# Nanobody mutations against a bacterial heavy-metal-associated domain-containing protein

The target is a bacterial heavy-metal-associated domain-containing protein.

Target sequence: MNDTALKNKVIQTLLDIIPHLEIAHHIPGRIRLRISFSGIESLQGVDLGNHVNQIPGILSVRVNALALSAVVEYDPERLDPGLWEALAGLKDRPEQTKEVVDRLLALWG

Starting nanobody (numbered sequentially, not by an antibody scheme): QVQLVESGGGLVQAEGSLRLSCLVSGDLFEYSSFGWYRQAPGKQREFVARILVSGGTSYADSVRGRFTISKDNSKKTLYLQMGSLQPEDTAVYYCRLEGSPDYWGQGTQVTVSS

A model of the two together, with the target as the first chain:
């Protein structure tokens, strides 16, 4: 399996989700994410499958499709809690996208 | 900042084909989703097609099977291949970098004659 192709697919999937993503609750190690109504139609055809589980530091992902939400448990020593905040904020600061993508890619490094 | 410039519009006969291009400046092309929209005289601008960062595509029902959206990251160019064109497809076509803020091109006229 090509690790570069997998990383790129995970990043691309995250970037498709981010414009519709809200943080409902966050403490180090556990974050609840919610997808806005706009995400239902805009993400049609996006494979939201198990690619997220490939991100270093993620321990579990529990999806509630009816509530349009997910709870992610992660190791805050491996995955900086601030990275989640940076990701969720990209819709308001798109100029920071390359920097945040570089931080994500560093997780595999 | 981001600029989008459409090209490829023109006059074409019904059942004909056209390929629209949208050249995008700036650093965000490979990190962004894009759409094509159109506005016919006297009508509201309507969605035509979208391509996501991951490559996923979606289409308005009126164009599904006839139009294909694609992109080339190396050329920073978005495309709309339009086939089986009908007079009802006559409109100004706009490309859009979707987001907040969103960015729009100036539009390119497509006219389909009988």
């Amino acid at each position: 399996m090509n690790d570069t192709a997998l990383k790129n697919k995970v990043i691309q999937t995250l970037l498709d989700i981010i414009p519709h993503l809200e943080i409902a609750h966050h403490i180090p190690g556990r974050i609840r994410l919610r997808i806005s109504f706009s995400g239902i139609e805009s993400l049609q055809g996006v494979d939201l499958g198990n690619h997220v589980n490939q991100i270093p530091g993620i321990l579990s992902v529990r999806v509630n499709a009816l509530a349009l939400s997910a709870v992610v448990e992660y190791d805050p020593e491996r995955l900086d809690p601030g990275l989640w905040e940076a990701l969720a904020g990209l819709k308001d600061r798109p100029e920071q996208t390359k920097e945040v993508v570089d931080r994500l890619l560093a997780l595999w490094g | 900042q981001v600029q989008l410039v459409e090209s490829g519009g023109g006059l074409v006969q019904a059942e004909g084909s056209l390929r629209l291009s949208c050249l995008v400046s700036g650093d965000l092309f490979e990190y962004s989703s894009f759409g094509w929209y159109r506005q016919a005289p006297g009508k509201q601008r309507e969605f035509v097609a979208r391509i996501l960062v991951s490559g996923g595509t979606s289409y308005a029902d009126s164009v599904r099977g006839r139009f294909t959206i694609s992109k080339d990251n190396s050329k920073k160019t978005l495309y709309l291949q339009m086939g089986s064109l009908q007079p009802e497809d006559t409109a100004v076509y706009y490309c859009r970098l979707e987001g907040s803020p969103d960015y729009w091109g100036q539009g390119t006229q497509v006219t389909v004659s009988s």

All structures and binding effects are computed, not measured, and may be mistaken.

## 1. Leu28 to Ile and Glu98 to Asp

The binder's Leu28, in CDR1, packs on target Pro94, while its Glu98, in CDR3, has no stable contact. Mutating them to Ile and Asp greatly boosts predicted binding, and this becomes the working design.

Ile28 rests on target Thr97, and Asp98 hydrogen-bonds to target His20, perhaps because a shorter side chain holds its carboxylate steadier. Binder Val2 and Asp27 gain packing on the target's Pro94–Lys98 stretch, while CDR2 loses some. Neither mutation can be credited alone.

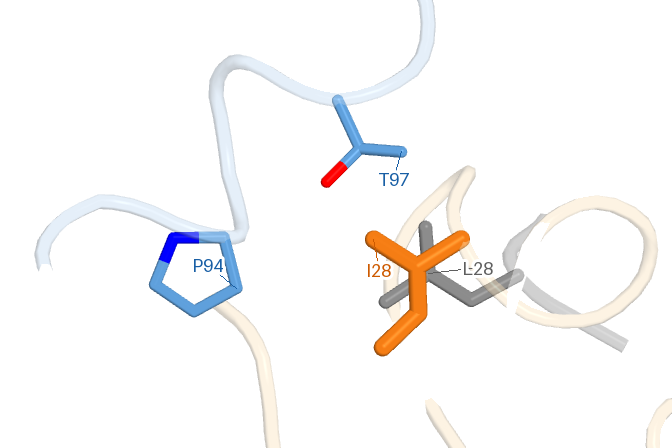
Leu28 to Ile beside target Pro94 and Thr97, with the old side chain gray, the new one orange and target residues blue. Dashes in these pictures mark polar contacts in a single prediction; only those that persist from model to model count as bonds in the text.

## 2. Tyr103 to Ser

Tyr103, in CDR3, lies against target Pro94. With Ser here, the modelled interface is much less stable.

Ser103 makes no lasting contact, and binder Ile28 loses its packing on target Thr97. Aromatic rings stack well on proline, and serine is probably too small to substitute.

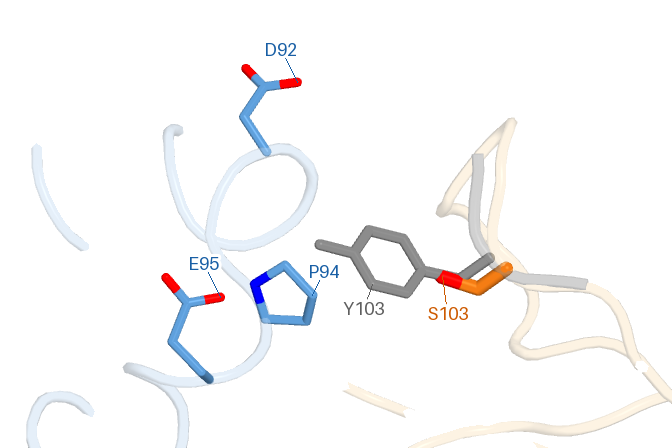
Tyr103 to Ser, with target Asp92, Pro94 and Glu95.

## 3. Ile28 to Leu and Ser33 to Ala

In CDR1, Ile28 contacts target Thr97 and Ser33 hydrogen-bonds to target Asp16. The variant with Leu28 and Ala33 is predicted to engage the target far less strongly than the working design.

Leu28 returns to target Pro94, and Ala33, lacking a hydroxyl, only grazes Asp16. Binder Arg50 also loses its hydrogen bond to target Ser42. Either mutation could be responsible.

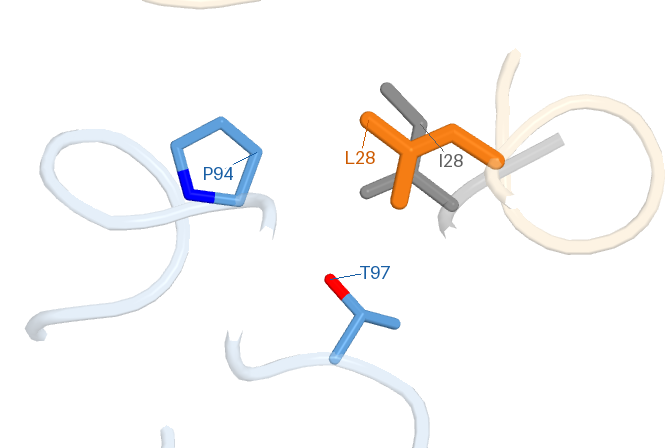
Ile28 to Leu, with target Pro94 and Thr97.

## 4. Gly99 to Asp

Gly99, in CDR3, lightly brushes target Pro19, His20 and Lys91. Replacing it with Asp reduces predicted binding.

Asp99 packs against His20 and hydrogen-bonds to it, but binder Ser100 loses its hydrogen bond to the Lys91 backbone, and binder Val2 leaves target Pro94. The loop may need glycine's compactness or flexibility.

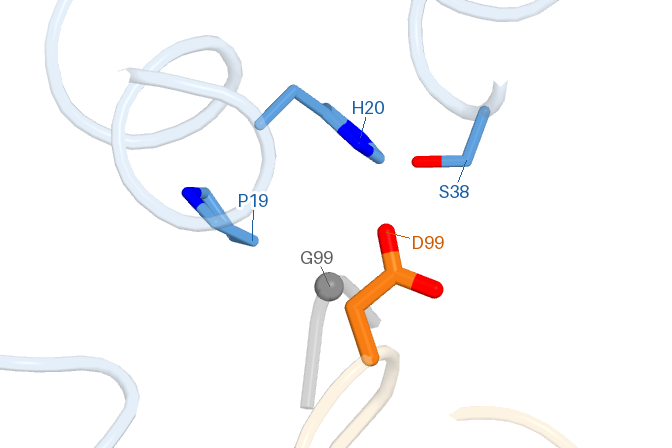
Gly99 to Asp, with target Pro19, His20 and Ser38.

## 5. Val53 to Tyr and Asp98 to Tyr

Val53, in CDR2, packs on target Gln12 and Leu15, and its backbone hydrogen-bonds to target Asp16. Binder Asp98 bonds to target His20. With Tyr at both positions, the complex is expected to be far less stable.

No reliable binding pose emerges. Either large ring could crowd a site suited to a short side chain.

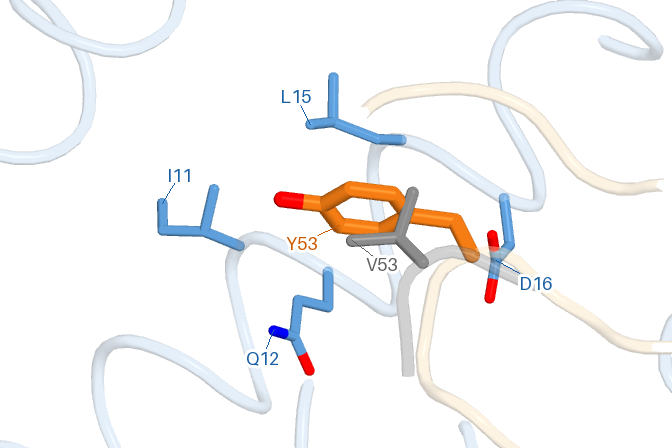
Val53 to Tyr, with target Ile11, Gln12, Leu15 and Asp16.

## 6. Val53 to Met

Here Val53 alone changes, at its contact with the target helix bearing Gln12, Leu15 and Asp16. The Met variant engages the target much less strongly in the prediction.

Its pose is also uncertain. Met is hydrophobic like Val but longer, which suggests that a compact shape matters here.

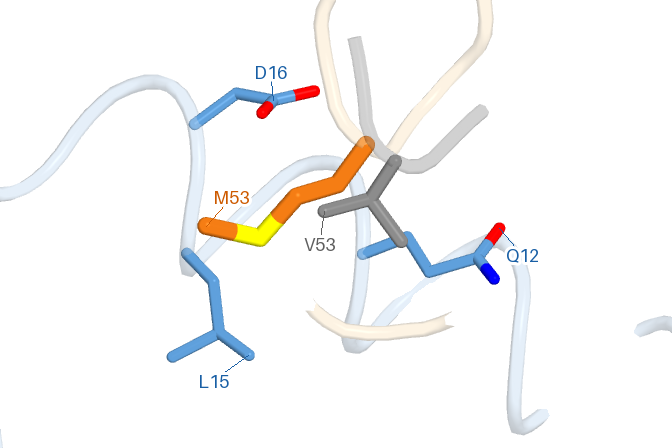
Val53 to Met, with target Gln12, Leu15 and Asp16.

## 7. Leu52 to Glu

Leu52, in CDR2, rests against target Asp16. Changing it to Glu sharply lowers predicted binding.

Glu52 still packs there, but brings two negative charges together, and repulsion is a likely cost. Binder Arg50 also loses contact with target Ser42.

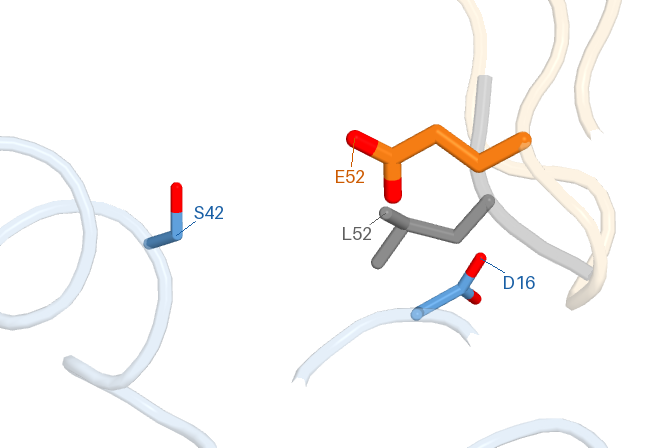
Leu52 to Glu, with target Asp16 and Ser42.

## 8. Leu52 to Asn and Ser100 to Val

Leu52 contacts target Asp16, and Ser100, in CDR3, hydrogen-bonds to the backbone of target Lys91. With Asn52 and Val100, the computed interface is considerably less stable.

Asn52 keeps the packing on Asp16, whereas Val100 has no hydroxyl and makes only slight contact with Lys91. Lost polarity at 100, lost hydrophobic bulk at 52, or both may account for the result.

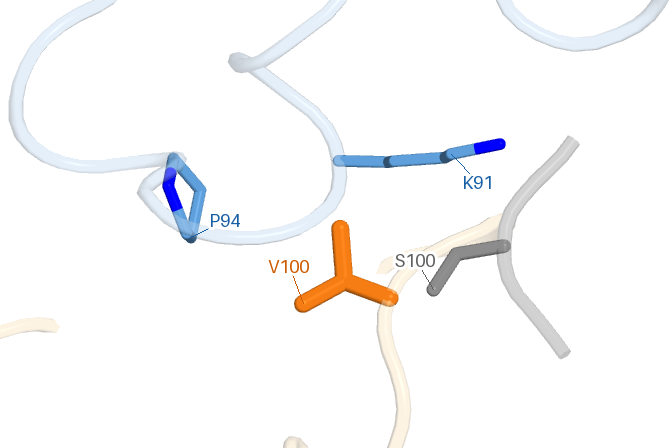
Ser100 to Val, with target Lys91 and Pro94.

## 9. Ser54 to Pro

Ser54, in CDR2, hydrogen-bonds to target Asp16 through both backbone and side chain. The Pro variant is predicted to bind far more weakly than the working design.

The model cannot place it with confidence. Proline has neither a backbone NH nor a hydroxyl to offer the carboxylate, and it may also distort the loop.

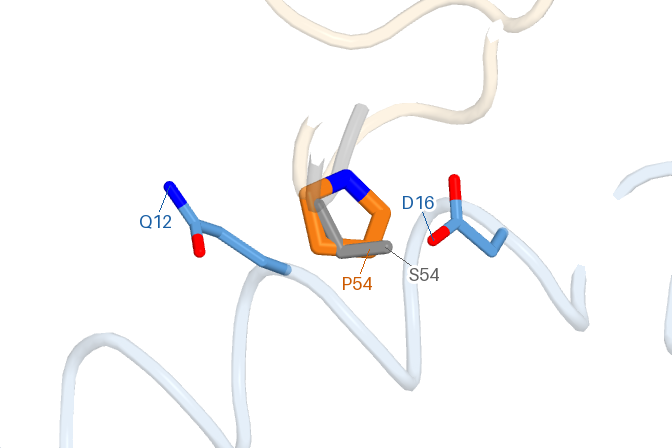
Ser54 to Pro, laid onto the earlier design's pose, with target Gln12 and Asp16.

## 10. Ile28 to Arg

Ile28 sits on target Thr97. Mutation to Arg greatly reduces predicted binding.

The pose shifts and Arg28 packs on target Pro94. Binder Val2 and Asp27 lose their packing on this helix, although CDR2 gains contacts. A long, charged side chain seems to fit this spot poorly.

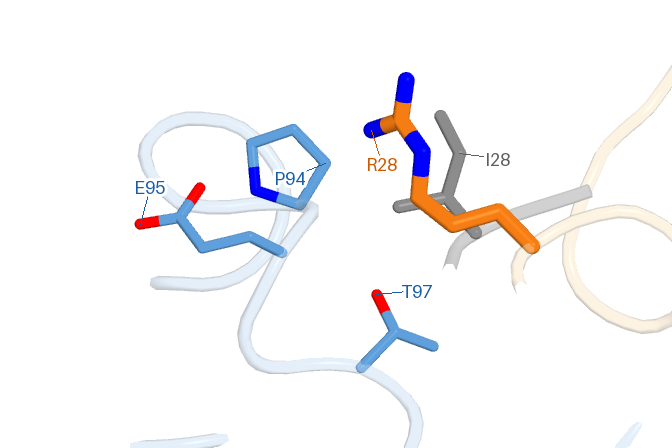
Ile28 to Arg, with target Pro94, Glu95 and Thr97.

## 11. Gly99 to Arg

Gly99 lies just within reach of target Pro19, His20 and Lys91. With Arg in its place, the interface is predicted to be much less stable.

No dependable pose is found. Arginine probably needs more room than is available, and its charge may be unwelcome near Lys91.

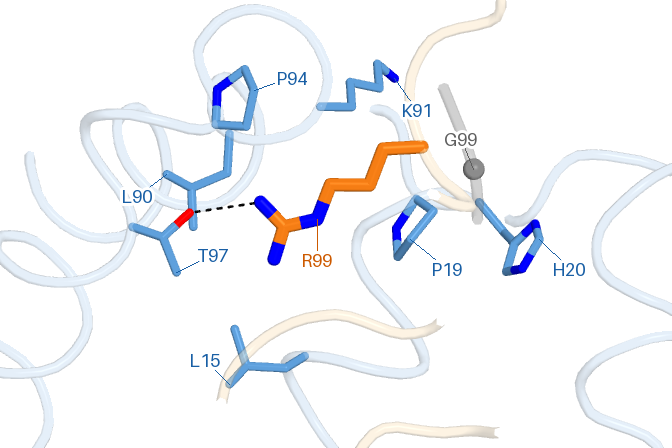
Gly99 to Arg, with target residues including Pro19, His20 and Lys91.

## 12. Pro101 to Arg

Pro101, in CDR3, has no consistent target contact in the working design. The Arg variant engages the target more strongly in the prediction and becomes the new working design.

Arg101 only skims target Asp92, and binder Ser100 loses its hydrogen bond to target Lys91, so the contacts do not explain the gain. Attraction to Asp92 or a freer loop backbone may contribute.

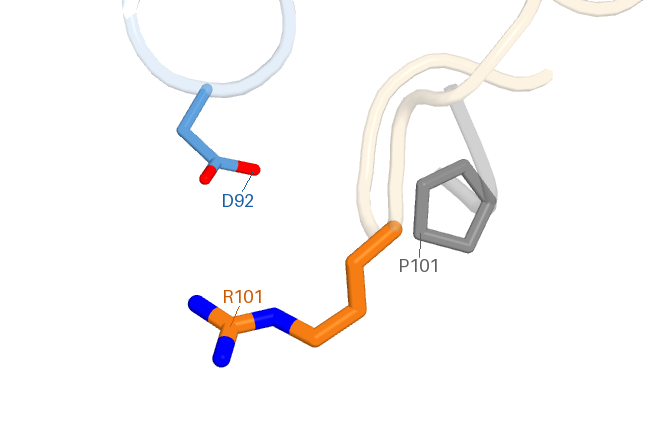
Pro101 to Arg, with target Asp92.

## 13. Tyr103 to Leu

The ring of Tyr103 packs on target Pro94. Substituting Leu lowers predicted binding.

Leu103 retains that contact, but binder Ile28 loses the packing it has on Pro94 in the working design. Together with the Ser variant, this suggests that tyrosine offers more than hydrophobic contact alone.

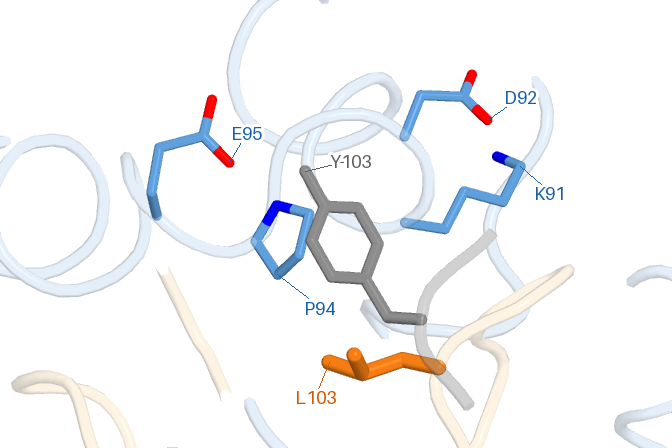
Tyr103 to Leu, with target Lys91, Asp92, Pro94 and Glu95.

## 14. Gly99 to Asp and Tyr103 to Leu

Gly99 now grazes target Pro19 and Lys91, while Tyr103 covers target Pro94. With Asp99 and Leu103 together, the modelled complex is less stable.

The binder repositions, so that Asp99 meets Pro94 while Leu103, Val2 and Ile28 lose their hold on it. Each mutation was unfavorable alone, and neither appears to compensate for the other.

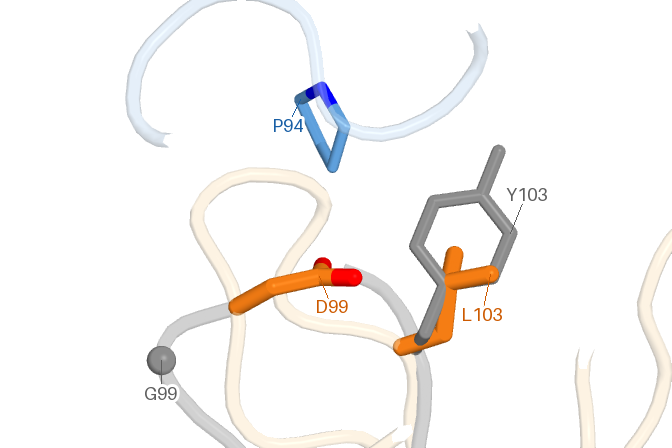
Gly99 to Asp and Tyr103 to Leu beside target Pro94, with the old binder laid onto the new pose.

## 15. Ser100 to Asp

Ser100 now makes only marginal contact with target Lys91. The Asp variant is predicted to bind more strongly and takes over as the working design.

Asp100 packs on Lys91 and forms a salt bridge with it, hydrogen-bonds to target Ser36 and Ser38, and makes a backbone-to-backbone hydrogen bond with target Pro19. Binder Arg101 gains a salt bridge to target Asp92 and packs on Lys91. This network apparently outweighs some lost packing around target Pro94 and the like charges that Asp100 meets at target Glu22 and Arg101 at Lys91.

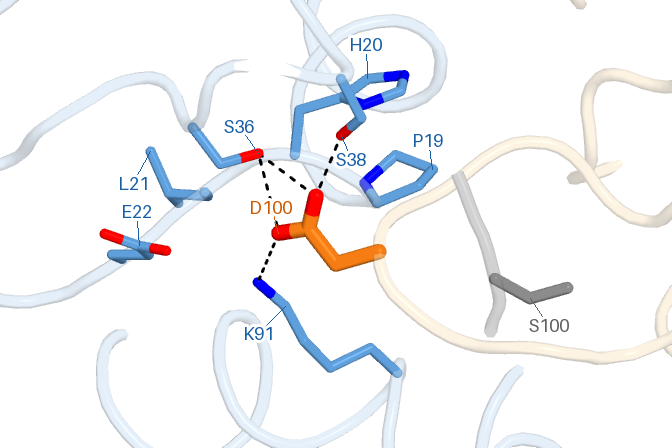
Ser100 to Asp, with the old binder laid onto the new pose and target residues including Pro19, Glu22, Ser36, Ser38 and Lys91.

## 16. Gly99 to Ala

Gly99, next to the new Asp100, brushes target Pro19, His20 and Ser38. Mutation to Ala greatly reduces predicted binding.

Ala99 makes only faint contact with target Pro19 and Lys91, which does not explain so large a loss. As Asp and Arg also fare worse here, the loop may depend on a backbone conformation that favors glycine.

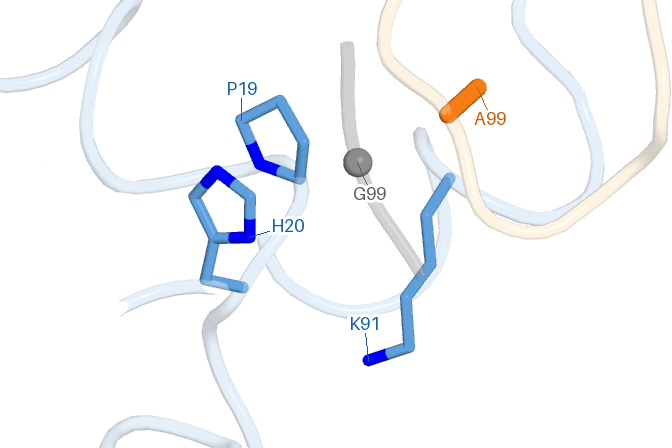
Gly99 to Ala, with target Pro19, His20 and Lys91.

## Final design and target preferences

Design 15 is the best overall, carrying Leu28 to Ile, Glu98 to Asp, Ser100 to Asp and Pro101 to Arg. Its interface is modelled with confidence, and it is predicted to bind far better than the starting nanobody.

Final sequence: QVQLVESGGGLVQAEGSLRLSCLVSGDIFEYSSFGWYRQAPGKQREFVARILVSGGTSYADSVRGRFTISKDNSKKTLYLQMGSLQPEDTAVYYCRLDGDRDYWGQGTQVTVSS

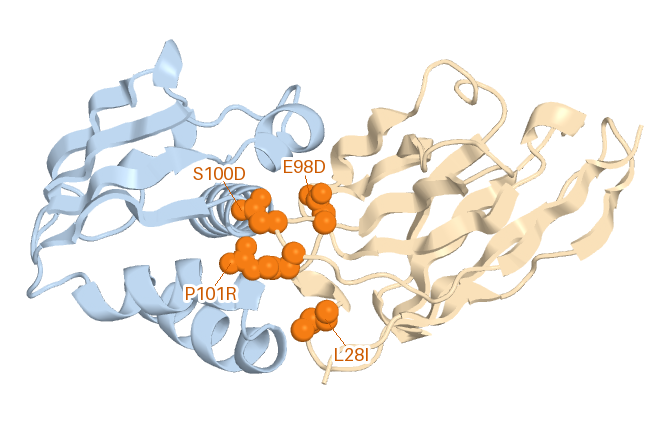
The final complex, with the target pale blue, the binder pale orange and side chains that differ from the start as orange spheres.

Around target Gln12, Leu15 and Asp16, the predictions favor a CDR2 with neutral Leu52, compact Val53 and hydrogen-bond-donating Ser54. On the target helix from Pro94 to Val101, they favor an aromatic Tyr103 and Ile over Arg at binder position 28, with binder Val2, Asp27 and Tyr31 completing the packing.

In CDR3, the predictions favor well-placed charges: Asp100 facing target Lys91, Ser36 and Ser38, and Arg101 facing target Asp92. Binder Asp98, tested only alongside other mutations, hydrogen-bonds to target His20 and Ser42, the latter shared with binder Arg50. The changes to avoid, on these predictions, are any side chain at binder position 99, an acid at 52, a longer residue at 53, proline at 54 and loss of the ring at 103.